The nanobody covered a largely helical surface of an Rha family transcriptional regulator, where an alanine-rich patch lay between an arginine and a glutamate, with a loop running along one edge.

Target sequence: MSGLDKAITAAGGKRRLALALNIKPSSLSRWIHKYQGQVPPKRVIQVYEATGITPHELRPDLHPNPTSGLPENDTATAQKESD

Starting nanobody: EVQLVESGGGLVQPGGSLRLSCAASGFTFSNYMMSWVRQAPGKGLEWIGRIGIYGFEIYNPSLKSLVTISRDNSKNTLYLQMNSLRAEDTATYYCARVRRGVPLSPFDGIGELDYWGQGTTVTVSS

Numbering is sequential along each chain, and mutations always refer to the binder. Initially, CDR1 and CDR2 gathered around target E49, while CDR3 reached target A11 and R16 on one side and P71 on the other. All structures and binding effects here were computed, and would need confirming by experiment.

## Round 1: M33F, P106V

The M33F/P106V variant's predicted grip on the target was tighter than before, and it became the incumbent. Like the methionine, F33 lay against target Y48 and E49, and V106 inherited the proline's place on target A11 and A20. Binder R100 also gained packing against target P71. A closer fit to the same partners seemed plausible, but neither mutation could be credited alone.

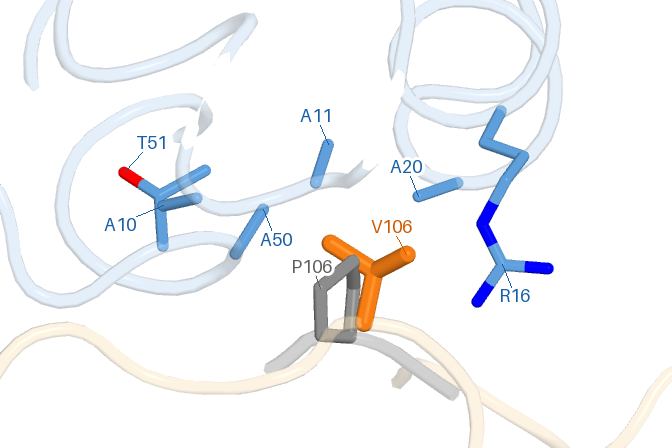
P106V near target A11 and A20, with the old side chain gray, the new one orange and target residues blue. Each close-up shows one of several predicted models, with close polar atoms joined by dashes; the text goes by what most predictions agree on, which may be fewer bonds.

## Round 2: F33M, E57T, R100G

The model suggested that F33M, E57T and R100G left affinity lower than before. M33 kept the phenylalanine's partners, and binder position 57 made no lasting contact either way. Glycine at 100, however, gave up packing on target P71 and a salt bridge to target D74.

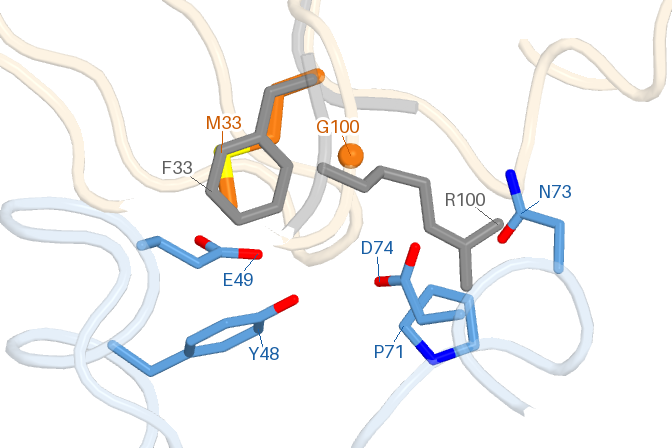
R100G and F33M with target Y48, E49, P71 and D74.

## Round 3: G55N, R97Y, F107E

The G55N, R97Y and F107E mutations severely compromised predicted affinity. Binder positions 55 and 97 had little or no contact before or after. F107 had covered target R16, L19 and A20, whereas glutamate held only R16, and binder L104 lost its hold on target T51. A new salt bridge to R16 apparently could not make up for the lost packing.

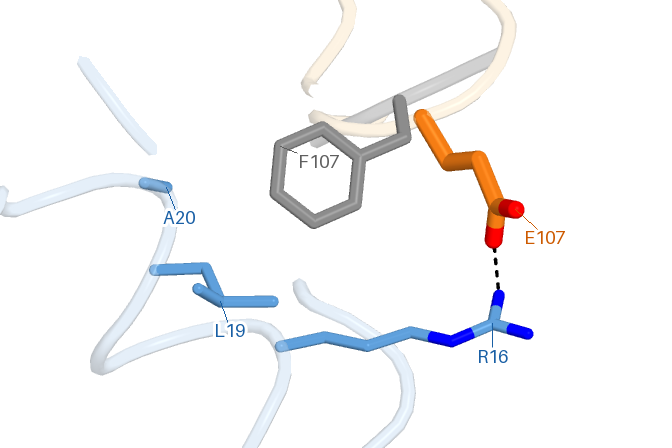
F107E beside target R16, L19 and A20.

## Round 4: F33W, Y54S

The F33W/Y54S variant looked like a far worse binder than the incumbent in the model, which could not place it reliably. Y54 had rested on target I45 and E49 and hydrogen-bonded to the backbone of G69. Serine presumably lacked that reach, though tryptophan might also have crowded target Y48.

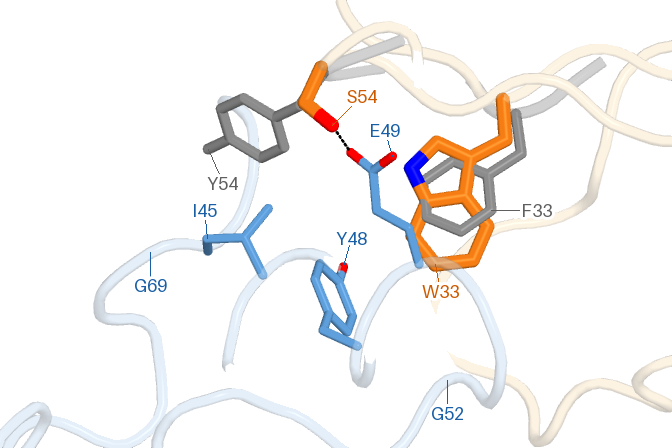
Y54S and F33W with target I45, Y48, E49 and G69.

## Round 5: F33N, R97N

The F33N/R97N variant's computed grip was looser than before. Binder position 97 still had no stable partner, while N33 only grazed target E49 and no longer reached Y48. Binder F56 also traded target L21 for I45. The likeliest cost was replacing a broad packing surface at 33 with a short polar group.

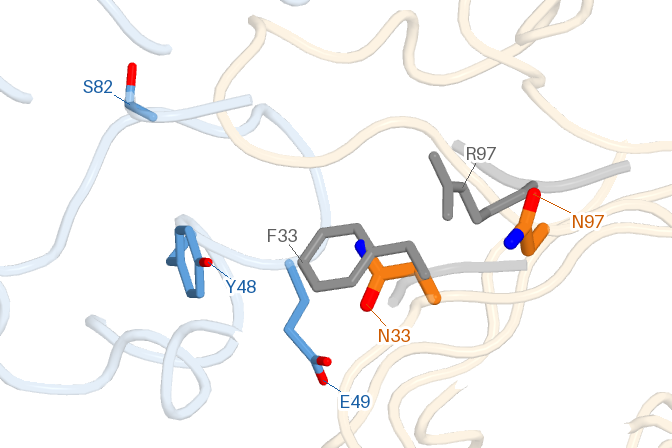
F33N and R97N with target Y48, E49 and S82.

## Round 6: G52N, Y54W, D114Y

The model suggested that G52N, Y54W and D114Y left affinity far lower, with no dependable binding mode. Binder G52 had just brushed target E49, and binder D114 had been uninvolved. Adding a side chain at 52 while enlarging the ring at 54 may have overfilled the space around that glutamate.

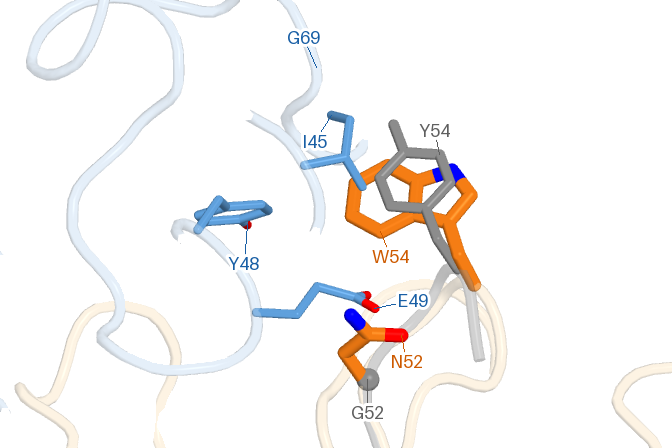
Y54W and G52N laid onto the incumbent's pose, near target I45, E49 and G69.

## Round 7: R99N, P103W

The R99N and P103W mutations spared predicted affinity, and the incumbent stayed. P103 had touched target I53, and tryptophan extended this to target K6, T9 and A10, while binder position 99 remained disengaged. Binder N31 and Y54 added contacts with the target loop too. The larger footprint brought no clear gain, which the contacts did not explain.

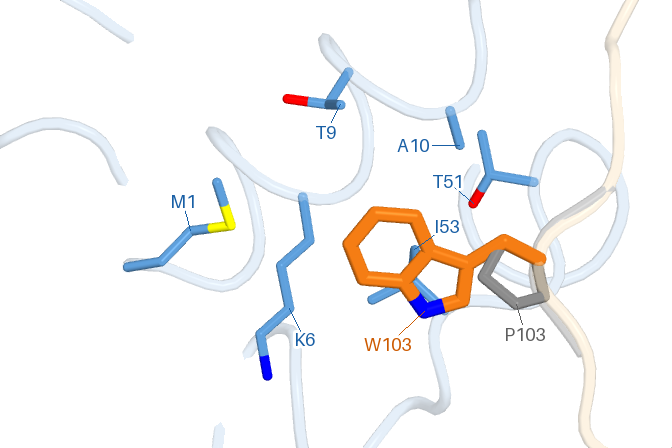
P103W beside target K6, T9, A10 and I53.

## Round 8: Y54L, F107W

The Y54L/F107W variant was predicted to be a much poorer binder than the incumbent, and its placement was uncertain. Leucine lacked the hydroxyl with which Y54 had reached target G69, and tryptophan might not have fitted F107's seat on target R16, L19 and A20. Either could have been responsible.

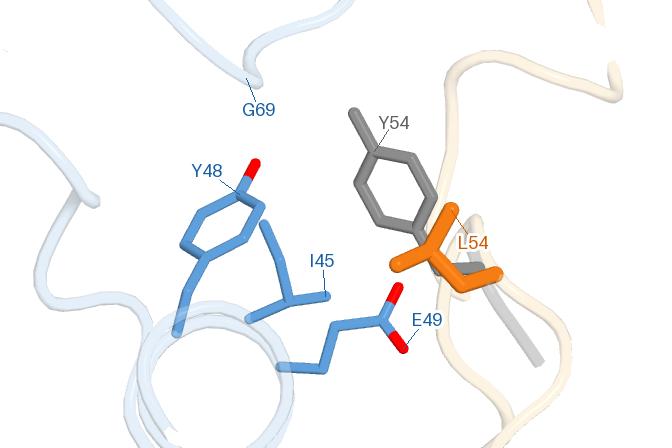
Y54L superimposed on the incumbent's pose, with target I45, E49 and G69.

## Round 9: I58Y, R99P, V106W

The I58Y/R99P/V106W variant's modelled grip was far looser, and no convincing complex emerged. I58 had sat on target A20 and A50, and V106 on target A11 and A20. Large rings probably had too little room over these alanines. Proline at 99 could also have bent CDR3, although the arginine had held no steady contact.

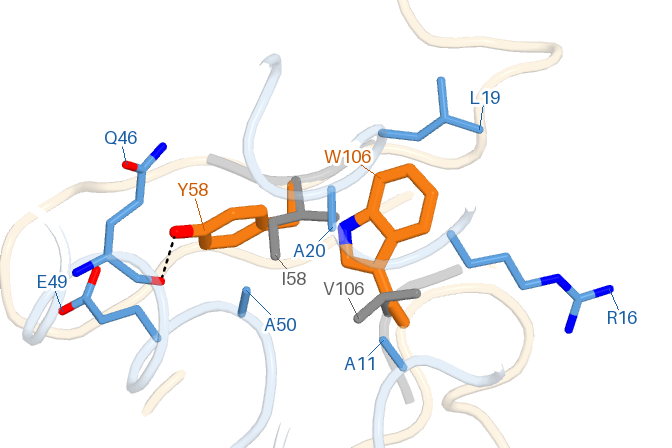
V106W and I58Y with target A11, A20 and A50.

## Round 10: F33R, F56R

The model suggested that F33R and F56R left affinity much lower, and it offered no trustworthy pose. Both rings had flanked target E49, with F56 also touching target L21 and Q46. Arginine might seem a natural partner for glutamate, but this site appeared to prefer aromatic packing.

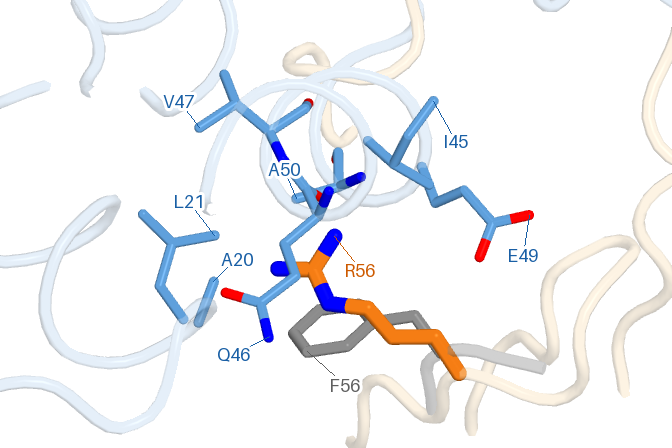
F56R laid onto the incumbent's pose, near target L21, Q46 and E49.

## Round 11: I53L, Y54V

The I53L and Y54V mutations sharply reduced computed affinity and left the complex unresolved. Both original residues had hydrogen-bonded to target E49 through their backbones, and binder I53 had leaned on target P71. Altered branching may have disturbed that turn, and valine could supply neither the tyrosine's ring nor its hydroxyl.

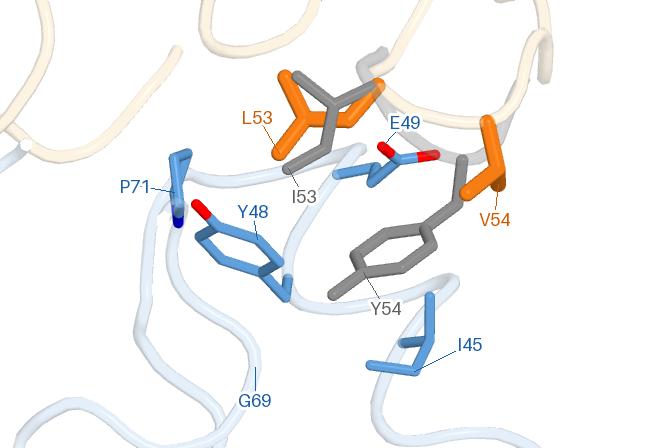
Y54V and I53L overlaid on the incumbent's pose, with target E49, G69 and P71.

## Round 12: G52A, R99K, R100K

In the model, the G52A/R99K/R100K variant looked neither better nor worse than the incumbent, which was kept. A52 settled against target E49, K99 stayed free, and K100 lost the arginine's contacts with target P71 and D74. Binder F56 gained target A50, while binder K64 lost its hydrogen bond to target N22. Gains and losses may have cancelled.

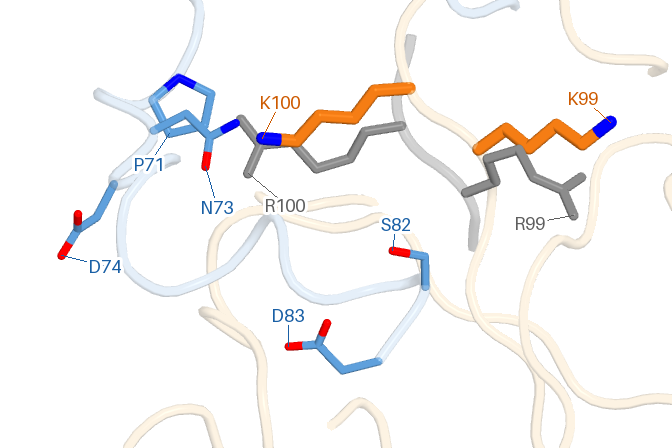
R100K and R99K with target P71, N73 and D74.

## Round 13: V102Y, F107L

The V102Y/F107L variant's predicted grip was looser than before. Where valine had hardly touched, Y102 spread over target G52, I53 and T54 and hydrogen-bonded to target E57. L107 kept target R16 but lost L19 and A20, although binder P61 picked up L19. Losing the phenylalanine seemed to outweigh the additions.

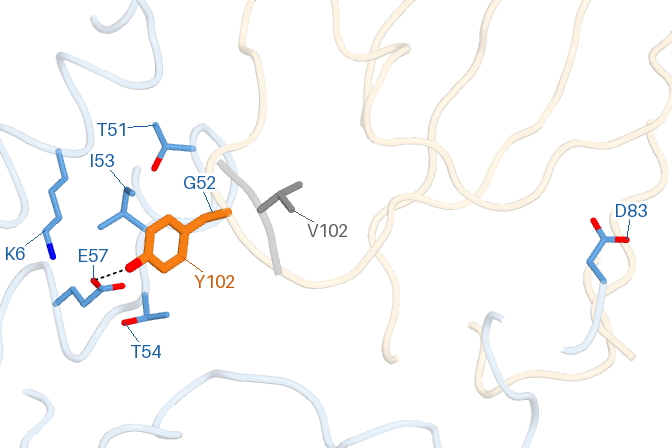
V102Y beside target G52, I53, T54 and E57.

## Round 14: F33M, R100L

The model suggested that F33M and R100L left affinity lower. M33 again retained target Y48 and E49, while L100 let go of target P71 and D74. Since round 12 had tolerated losing those same contacts, the missing ring at 33 or the missing charge at 100 may have mattered more.

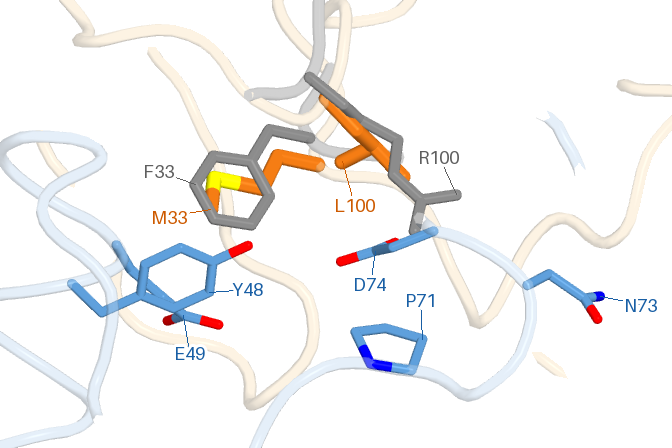
R100L and F33M with target Y48, E49, P71 and D74.

## Round 15: Y32H, P103L

The Y32H and P103L mutations boosted predicted affinity, and both were carried forward. Y32 had lacked a stable partner, whereas histidine lay against target D74 and hydrogen-bonded to it. L103 kept the proline's contact with target I53, and binder N31 gained a hydrogen bond to the backbone of target E72. The new polar contacts offered a plausible explanation, though leucine could have contributed.

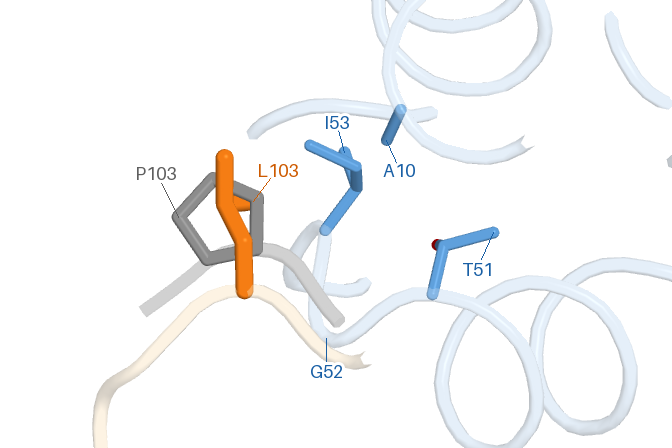
P103L near target A10, T51 and I53.

## Round 16: T28V, E57V, I58V

The T28V/E57V/I58V variant looked like a better binder in the model and replaced the incumbent. T28 had hydrogen-bonded to the backbone of target D74; V28 packed against that residue and bonded through its own backbone. V57 shed a negative charge and skimmed target N22, and V58 touched target A20 as well as A50. Compact nonpolar groups seemed to suit these sites, but their effects could not be separated.

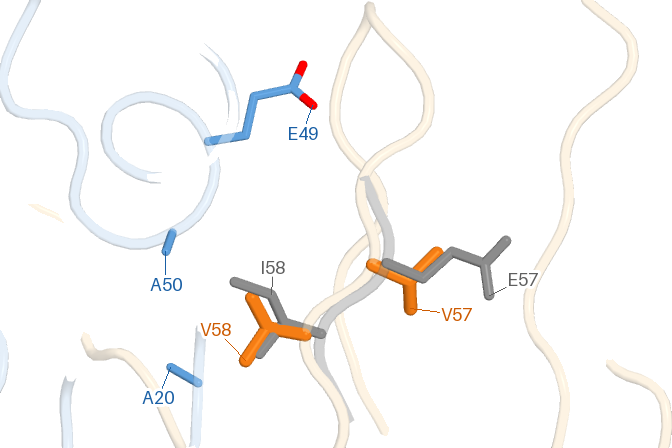
I58V and E57V with target A20, E49 and A50.

## Round 17: F27R, Y54N

The F27R/Y54N variant's computed grip was far looser, with no reliable docking. F27 had only brushed target D74, whereas Y54 had lain across target I45, E49 and G69. Loss of the tyrosine was therefore the stronger suspect.

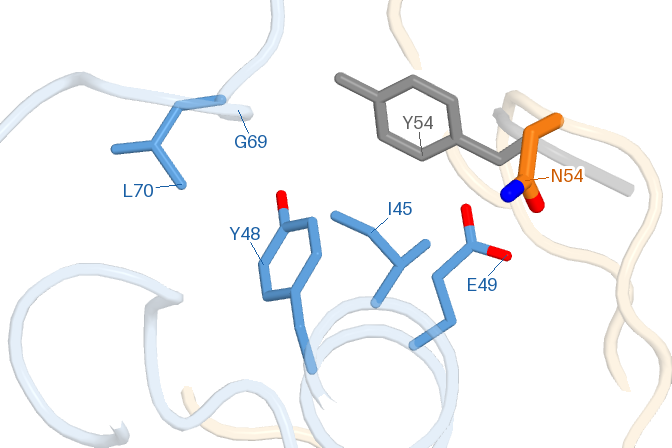
Y54N laid onto the incumbent's pose, near target I45, E49 and G69.

## Round 18: F27R, G52Y, V106L

The model suggested that F27R, G52Y and V106L left affinity far lower, and the binding geometry was unclear. F27 had been peripheral. Tyrosine at 52 probably needed more room than existed beside target E49, and leucine may have overfilled valine's place on target A11 and A20.

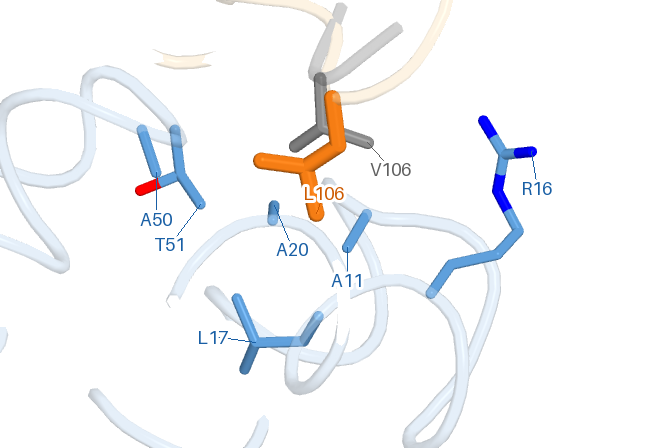
V106L overlaid on the incumbent's pose, with target A11, R16 and A20.

## Round 19: R50N, G52K

The R50N and G52K mutations badly compromised predicted affinity, leaving no credible pose. R50 had hydrogen-bonded to the backbone of target A50, probably beyond asparagine's reach. Lysine offered a charge complementary to target E49, but was likely too bulky for the glycine's place.

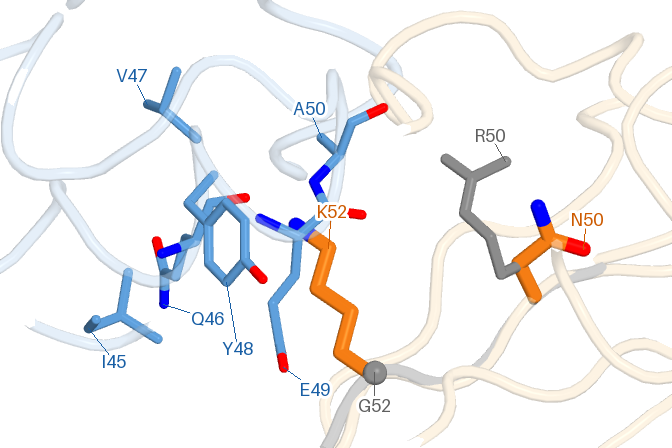
G52K and R50N laid onto the incumbent's pose, near target E49 and A50.

## What the predictions favored

The best design came from round 16 and was predicted to bind far better than the start, with a confidently modelled interface. It carried T28V, Y32H, M33F, E57V, I58V, P103L and P106V.

Final nanobody: EVQLVESGGGLVQPGGSLRLSCAASGFVFSNHFMSWVRQAPGKGLEWIGRIGIYGFVVYNPSLKSLVTISRDNSKNTLYLQMNSLRAEDTATYYCARVRRGVLLSVFDGIGELDYWGQGTTVTVSS

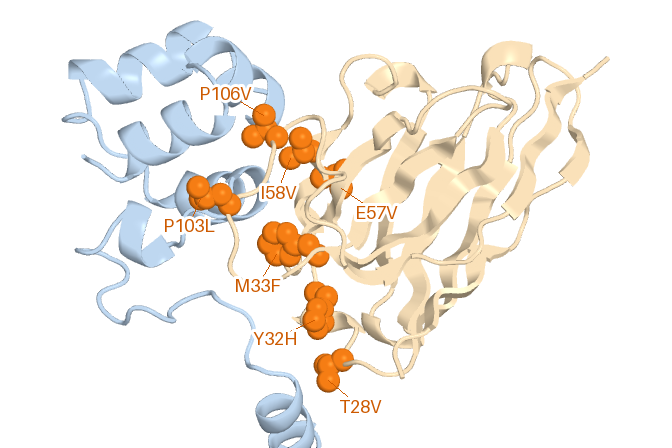
The final complex, with the target pale blue, the binder pale orange and side chains that differ from the start as orange spheres.

The predictions favored an aromatic surround for target E49, made of binder F33, Y54 and F56 and supported by CDR2 backbone hydrogen bonds. Over the target's alanine patch they favored valines at binder 58 and 106, with F107 covering target R16, L19 and A20. Binder L103 and L104 supplied nonpolar packing on target T51 to I53, and at the edge, binder V28, N31, H32 and R100 offered target D74 hydrogen bonds and a positive charge.

The changes to avoid were inferred from combined mutations. Every variant that replaced binder Y54, or put anything larger than alanine at binder 52, fared far worse, as did those with bulkier residues at 58 or 106. Every variant that replaced F33 or F107 also lost ground. Overall, the predictions favored keeping the close-packed aromatic core over trading it for charge pairs, and adding polar contacts around target D74.